# Designing a minibinder for a DnaA N-terminal domain-containing protein

The site on this DnaA N-terminal domain-containing protein poses a mixed chemical problem: a largely hydrophobic strand, with backbone groups available for hydrogen bonding, lies beside a loop bearing an acidic side chain. A binder has to accommodate both.

Target sequence: MTRAKTQPVPASVQAAFDRFWAAYPTRVDNPKKPALKVFADLVAGGADAEALVRAAGAFAAHVKSQGFDPKFTPHARTWLAQERFEEWATDALVSAPATGPSPDHPLVDLHGRIGEAAWASYIAPLVITVIFPGARIEAPTRFALDRVRQSWGRDIEAVLGRVLWAVRS

Starting binder: SALARARRIFRPFIKELRKGVMPSEVLEQIRELIRTDPESQATLKQVMVEEGVSPAKQKEYLNFFRSIKASVNGAPGLKVVPKEPQ

Predicted complex (target, then binder):
């Protein structure tokens, strides 16, 4: 049996996989490289990369809500290879507005761009005090503050105006 | 009726509103309008057009009014407060 040499995946597929990996539930001994290969093969075969990302997010939400032990969550490679994502591709998750912040949230458009995993980790913990014409935003840690400012600061200020950034504590 | 109420809110404060200043009294009246009128964004936009608020300020205010709506609806971690007078 000859082991095939892998070619570099396209940058767009790598970017989608990085979002998938961020969404998939964390567990011990979860090999990333084999998961990337299966993900790339699925997308090359016609799978919708963004649907895979959404399904991973739905699965993660279910795992969290049930309190499942991480060691009983399948490896990402196995989950992809067994097409387990089809269990999580419901009409509500595919055709309806994504779960997440209310449609009234001033940053709701950002949620659609960064995904639920990044939203829950970095945006949801912010305390936002809107003081027209601007806002004060408090992050829980210096690391979180710096990440949010660097990654999304321009987008946030386009909506809220001038932002005074602070660390909560 | 909602339109007439919005006009009554804006008329005494139109100079401040054109300058981008939101007195706390105006903020509280707008918050109540948003709480009671499901068409509040359209109503507030119409009054701003009538009162000659610039398109740039209209955009800033409508984003602000959306934040008020989210706060009224209980969005976690989101508050809207008046700027205190100095």
């Amino acid at each position: 049996m000859t082991r095939a040499k892998t070619q570099p995946v396209p940058a767009s597929v790598q970017a989608a996989f990085d979002r998938f990996w961020a969404a998939y539930p964390t567990r011990v001994d979860n090999p990333k490289k084999p998961a990337l290969k299966v993900f790339a093969d699925l997308v090359a075969g016609g799978a919708d990369a963004e649907a895979l990302v959404r399904a991973a997010g739905a699965f993660a939400a279910h795992v969290k809500s049930q309190g499942f032990d991480p060691k009983f969550t399948p490896h990402a490679r196995t989950w992809l290879a067994q097409e387990r994502f089809e269990e999580w591709a419901t009409d509500a998750l595919v055709s309806a507005p994504a779960t997440g912040p209310s449609p009234d949230h001033p940053l709701v458009d950002l949620h659609g761009r960064i995904g639920e995993a990044a939203w829950a980790s970095y945006i949801a913990p912010l305390v936002i005090t809107v003081i027209f014409p601007g806002a004060r935003i408090e992050a829980p840690t210096r690391f979180a503050l710096d990440r949010v400012r660097q990654s999304w600061g321009r987008d946030i200020e386009a909506v809220l105006g001038r932002v005074l950034w602070a660390v909560r504590s | 009726s909602a339109l007439a109420r919005a006009r009554r809110i804006f008329r005494p404060f139109i100079k401040e509103l054109r300058k981008g200043v939101m007195p706390s009294e105006v903020l509280e009246q707008i918050r109540e309008l948003i709480r009671t009128d499901p068409e509040s964004q359209a109503t507030l936009k119409q009054v701003m057009v009538e009162e000659g608020v610039s398109p740039a300020k209209q955009k800033e205010y409508l984003n602000f009014f959306r934040s008020i709506k989210a706060s009224v609806n209980g969005a976690p971690g989101l508050k809207v407060v008046p700027k205190e007078p100095q």

The 86-residue binder starts with its strand paired to target I128 and V130, and its fourth helix against target D104, V130 and F132. All structures and binding outcomes here are predictions, with no measurements behind them.

Each design makes replacements in the reference, the best binder so far, and is compared with it. Replacements carry forward only when a design becomes the reference.

## 1. Positions 66 and 80

Are R to K at position 66 and V to W at position 80 bad news for binding?

Result: Yes, predicted binding falls sharply, with no reliable pose. Binder R66 only grazes the target's D104 loop, while strand residue V80 rests on target V130. Tryptophan may be too bulky there.

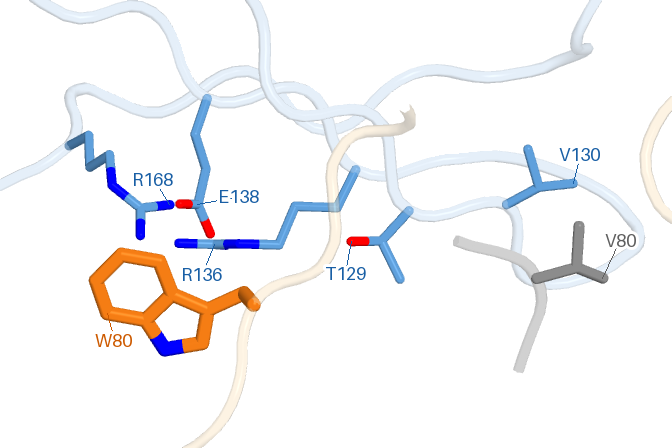
V to W at position 80 on the reference pose near target T129 and V130, with the old side chain gray, the new orange and target residues blue. Each close-up shows one of several predicted models, with close polar atoms joined by dashes; the discussion ignores those that don't recur across predictions.

## 2. Positions 64 and 78

F to V at position 64 and L to E at position 78: good idea or bad?

Result: Bad; predicted affinity drops steeply, and no dependable complex emerges. Binder F64, on the fourth helix, covers target V130 and F132, and strand residue L78 meets target P106 and I128. Shrinking one and charging the other probably undermines both hydrophobic patches.

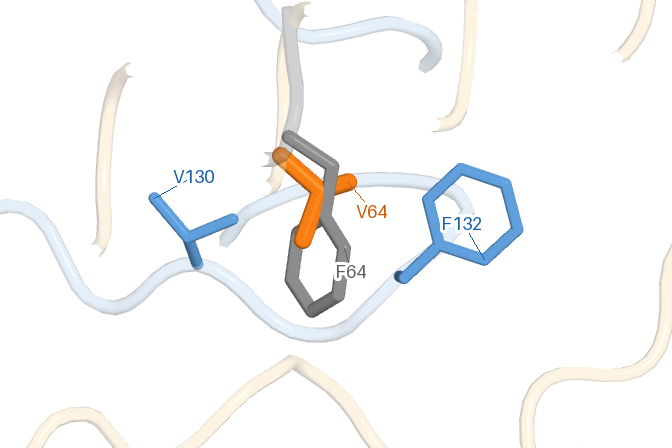
F to V at position 64 on the reference pose, beside target V130 and F132.

## 3. Positions 61 and 77

Will Y to T at position 61 and G to V at position 77 strengthen binding?

Result: No, modelled binding is far weaker, and the pose is uncertain. Threonine removes a helix ring that lies against target F132. Branched valine may strain the binder loop where G77 hydrogen-bonds to the backbone of target I128.

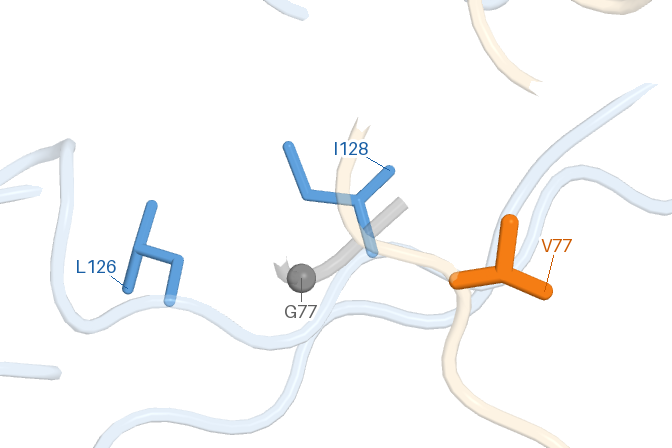
G to V at position 77 on the reference pose, near target L126 and I128.

## 4. Positions 64, 73 and 83

Do F to P at position 64, N to Q at position 73 and K to I at position 83 harm binding?

Result: Yes, severely in the prediction, which finds no convincing pose. Proline removes the binder's F64 ring and probably disrupts its helix. The N73 hydrogen bond to target D104 and the K83 contact with target I131 may also suffer.

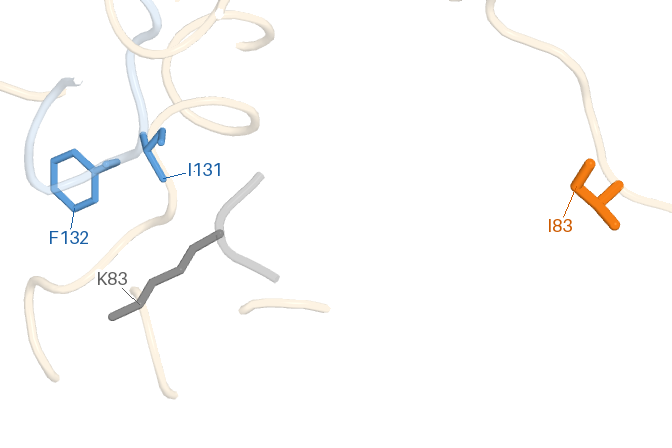
K to I at position 83 on the reference pose, beside target I131 and F132.

## 5. Positions 75 and 78

A to V at position 75 and L to Y at position 78: a good move or a bad one?

Result: Good; predicted affinity rises, and this becomes the reference. Binder Y78 keeps leucine's contacts with target P106 and I128 and adds H105 and V130. Loop residue V75, like alanine, only brushes target H105. The wider coverage at 78 plausibly helps, though neither replacement is tested alone.

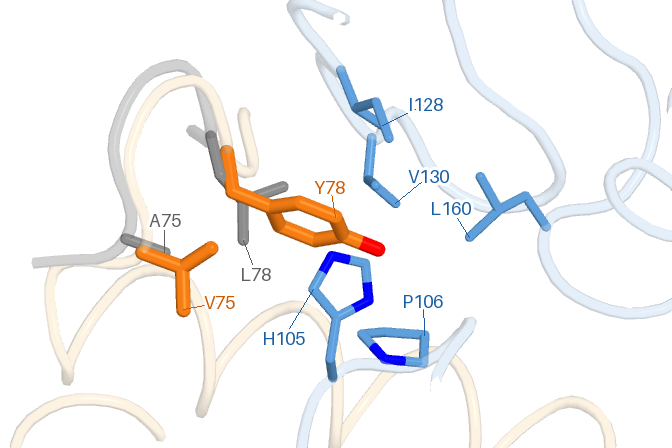
L to Y at position 78 and A to V at position 75 near target H105, P106 and I128, with the old binder overlaid on the new pose.

## 6. Positions 10, 78 and 81

Will F to L at position 10, Y to I at position 78 and V to I at position 81 tighten binding?

Result: Yes, computed binding strengthens, making this the reference. Binder I78 retains target H105, P106 and I128 but gives up V130, so a ring seems unnecessary. I81 keeps valine's contacts with target T129 and I131, and position 10, in the first helix, stays off the interface. Binder V75 gains target S102, while L17 loses target F132. These contacts do not clearly explain the gain.

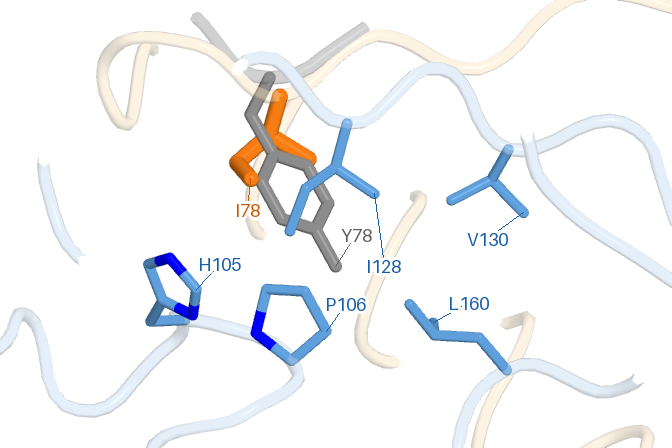
Y to I at position 78, among target H105, P106, I128 and V130.

## 7. Positions 67 and 82

Are S to A at position 67 and P to Y at position 82 bad news?

Result: Yes, predicted binding weakens. Binder A67 still meets target V130, but Y82 loses proline's light touch on target I131. Binder E60 and K83 also lose target F132 and I131, respectively. Proline's rigidity may help position the loop after the strand.

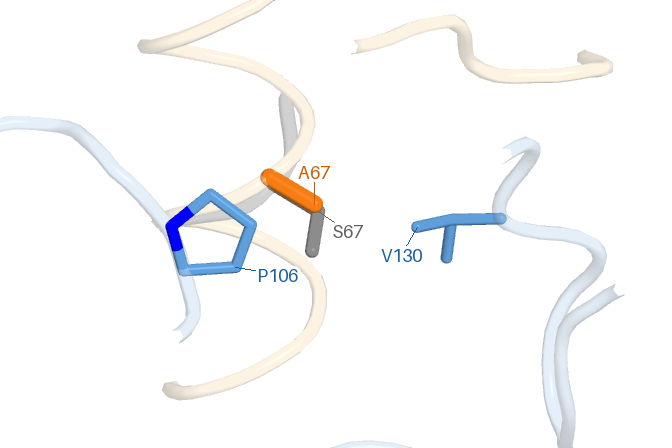
S to A at position 67 near target P106 and V130, with the old binder overlaid on the new pose.

## 8. Positions 77, 79 and 82

G to E at position 77, K to Y at position 79 and P to F at position 82: helpful or harmful?

Result: Harmful; modelled affinity drops. Binder E77 and Y79 preserve the backbone hydrogen bonds and both add contact with target V127, while F82 leaves target I131. Losing proline again coincides with a decline, though its share is unresolved.

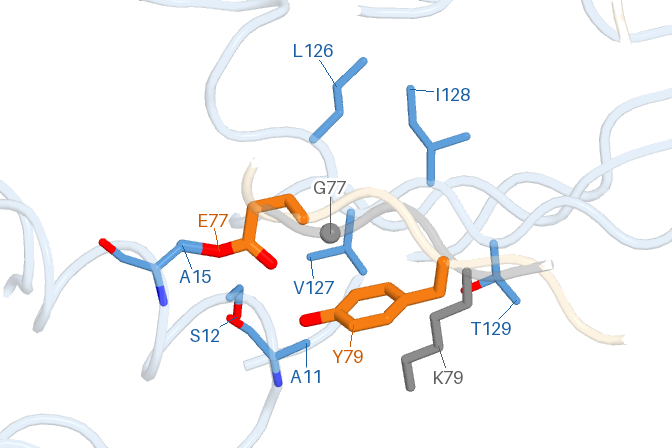
K to Y at position 79 and G to E at position 77 near target V127, I128 and T129, with the old binder overlaid on the new pose.

## 9. Positions 20 and 25

Will G to N at position 20 and E to D at position 25 let the binder hold more firmly?

Result: Yes, predicted binding improves, and this becomes the reference. In a binder loop, G20 only skims target F132, whereas N20 rests against target P133. Position 25, in the second helix, makes no lasting contact either way. Binder L17 regains target F132 and V75 adds target D104, suggesting a closer fit at both ends of the site.

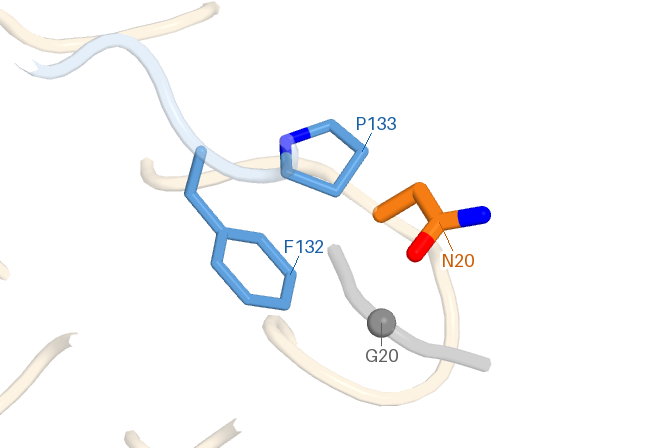
G to N at position 20 beside target F132 and P133, with the old binder overlaid on the new pose.

## 10. Positions 60 and 70

Do E to F at position 60 and A to N at position 70 hurt binding?

Result: Yes, computed binding collapses, leaving no trustworthy pose. On the binder's fourth helix, E60 lies against target F132 and A70 against target D104. Either larger side chain could crowd its partner.

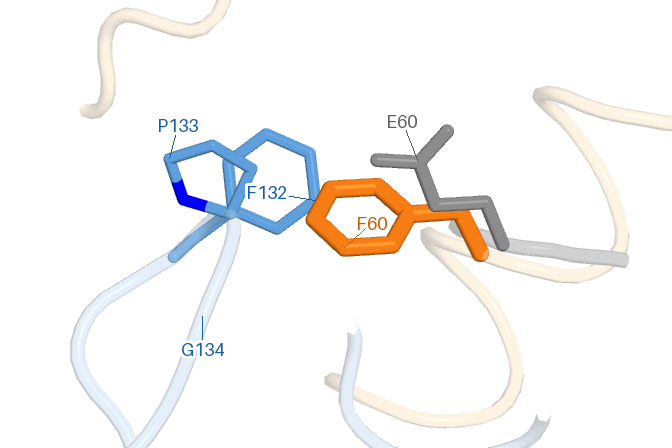
E to F at position 60 on the reference pose, near target F132 and P133.

## 11. Positions 66, 69 and 81

R to K at position 66, K to R at position 69 and I to V at position 81: good idea or bad?

Result: Neither; predicted binding holds about steady, and the reference stays. Binder K66 remains peripheral, R69 forms a salt bridge with target D104, and V81 keeps isoleucine's contacts, while N63 loses its packing against target V159. Tolerance of K66 here points toward W80 as the problem in design 1.

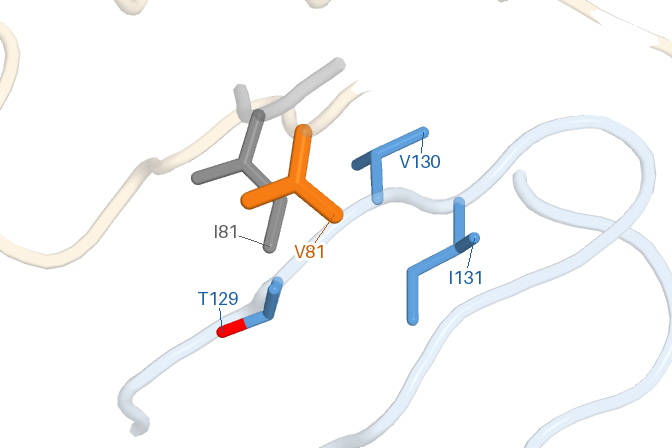
I to V at position 81, beside target T129, V130 and I131.

## 12. Positions 63 and 67

Will N to V at position 63 and S to W at position 67 engage the target more strongly?

Result: No, less strongly in the model. Valine cannot make binder N63's side-chain hydrogen bond to the backbone of target V159. W67 spreads beyond target V130 to H105, P106, L107, I128 and L160, but binder I78 loses P106 and I128. Tryptophan appears to displace existing packing.

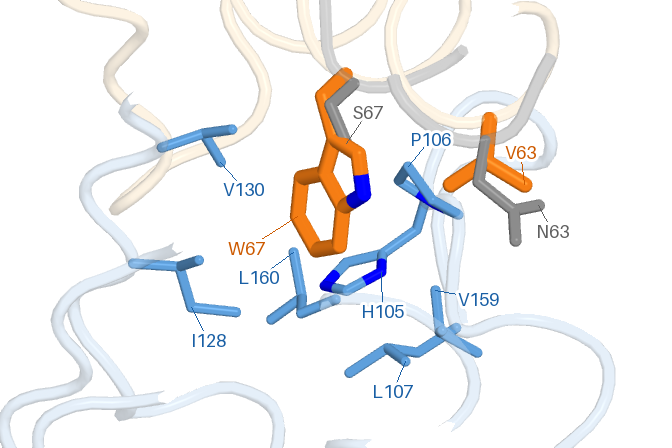
S to W at position 67 and N to V at position 63, near target P106, I128, V130 and V159.

## 13. Positions 25, 60 and 75

Are D to E at position 25, E to A at position 60 and V to A at position 75 bad news?

Result: Yes, predicted affinity falls greatly. Binder E25 stays off the interface and A60 still touches target F132, but A75 loses valine's contacts with target S102, D104 and H105. That lost loop coverage is a plausible cause, despite a new salt bridge from binder K69 to target D104.

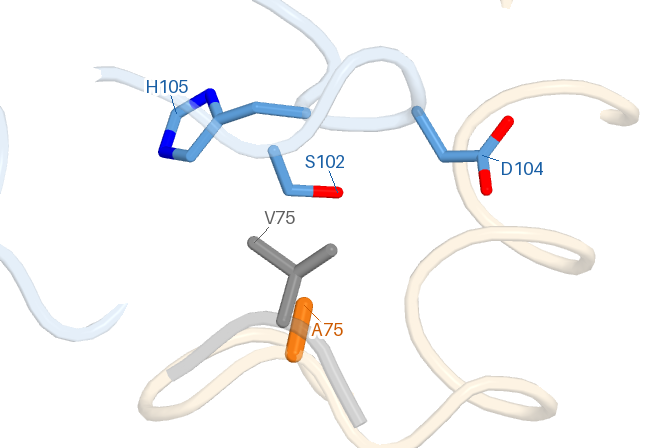
V to A at position 75, beside target S102, D104 and H105.

## 14. Positions 66 and 77

R to G at position 66 and G to V at position 77: wise or unwise?

Result: Unwise; modelled binding is much weaker, with no settled pose. Glycine may loosen the binder helix beside the target's D104 loop. Valine at 77, where the backbone pairs with target I128, repeats a suspect from design 3.

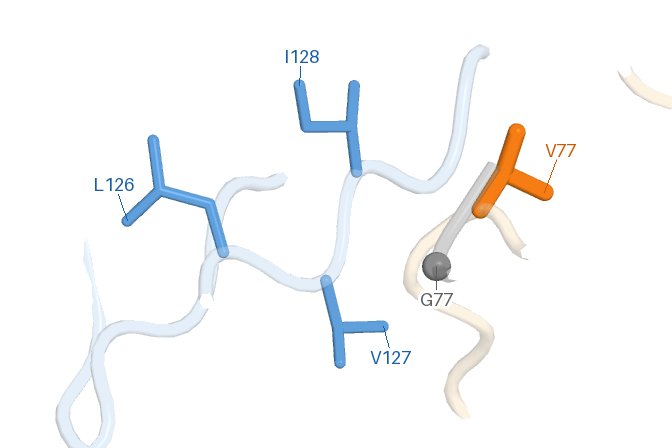
G to V at position 77 on the reference pose, near target L126, V127 and I128.

## 15. Positions 81 and 83

Will I to Y at position 81 and K to V at position 83 strengthen the grip?

Result: No, the predicted grip is far weaker. Binder Y81 keeps target T129 and the backbone bond to V130 but loses I131, which V83 still touches. A ring may fit this strand position less well than a compact, branched side chain.

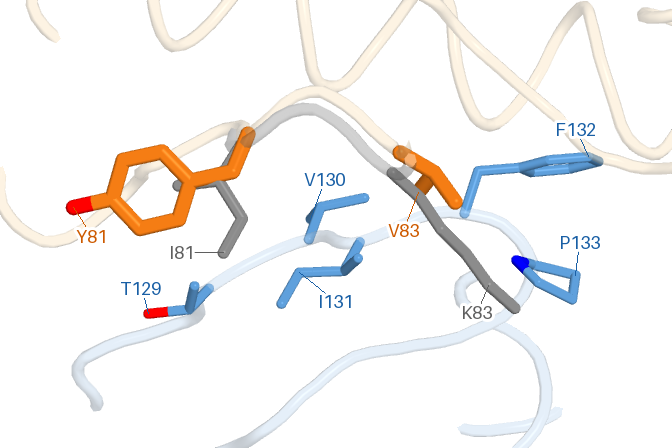
I to Y at position 81 and K to V at position 83, near target T129 and I131.

## 16. Positions 60, 70 and 81

Do E to L at position 60, A to D at position 70 and I to L at position 81 damage binding?

Result: Yes, heavily in the prediction, and no credible pose remains. Binder D70 would put a negative charge beside target D104, probably causing repulsion. The leucines also alter side chains facing target F132 and I131, so the cause is not isolated.

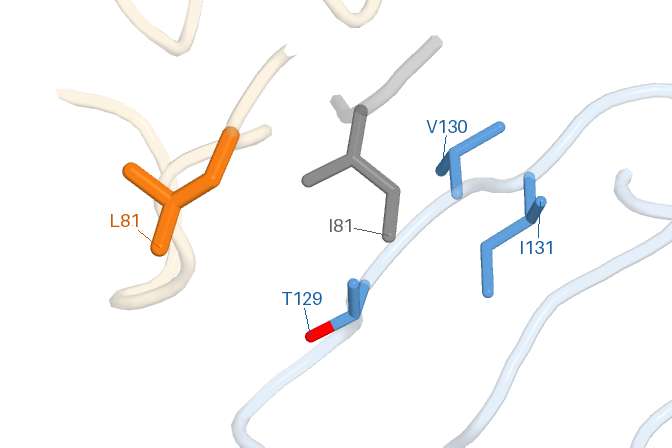
I to L at position 81 on the reference pose, beside target T129, V130 and I131.

## 17. Positions 66 and 83

R to L at position 66 and K to I at position 83: good idea or bad?

Result: Bad; expected affinity plunges, and the pose is unresolved. The binder loses positive charges near the target's acidic D104 loop and beside target I131. Charge may matter, but the modest original contacts do not explain so large a drop.

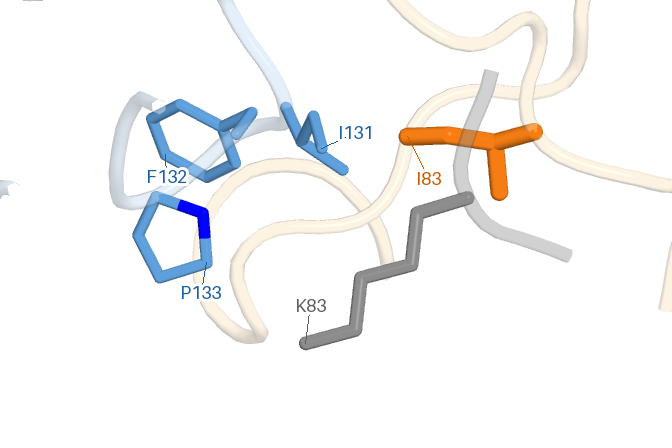
K to I at position 83 on the reference pose, near target I131, F132 and P133.

## 18. Positions 17 and 61

Will L to W at position 17 and Y to I at position 61 make binding stronger?

Result: No, computed binding is much weaker. Binder W17, in the first helix, still meets target F132, but I61 does not. Binder N20, E60 and S67 also lose their contacts, although V80 gains target V130. The cluster around target F132 seems to come apart.

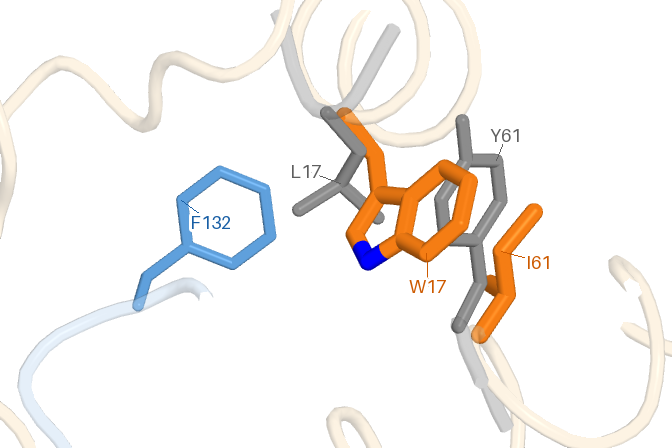
L to W at position 17 and Y to I at position 61, around target F132.

## What this target wants

Design 9 is the best overall, with a confidently modelled interface and far better predicted binding than the start. It carries L10, N20, D25, V75, I78 and I81.

Final binder: SALARARRILRPFIKELRKNVMPSDVLEQIRELIRTDPESQATLKQVMVEEGVSPAKQKEYLNFFRSIKASVNGVPGIKVIPKEPQ

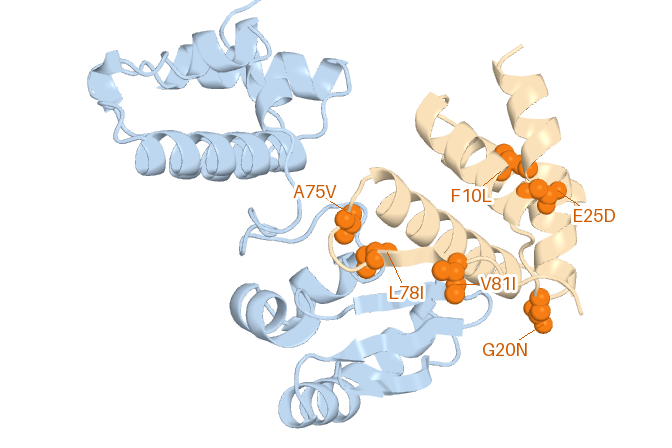
The final complex, with the target pale blue, the binder pale orange and side chains that differ from the start as orange spheres.

Because replacements come in groups, individual preferences remain inferences. The predictions favor backbone pairing from binder G77, K79 and I81 to target I128 and V130, with a hydrophobic side chain at 78 and isoleucine or valine at 81. Around target F132 and P133, they favor the binder's Y61 and F64 rings, supported by L17, N20 and E60. At the target's D104 loop, they favor binder V75, a small A70, hydrogen-bonding N73 and a positive residue at 69. The best design also keeps N63 for the backbone of target V159, along with P82 and K83.

The predictions argue against large rings at binder positions 67, 80 and 81, valine at 77, acidic residues at 70 or 78, and loss of the positive charges at 66 and 83. Added contacts appear unhelpful when they displace existing ones.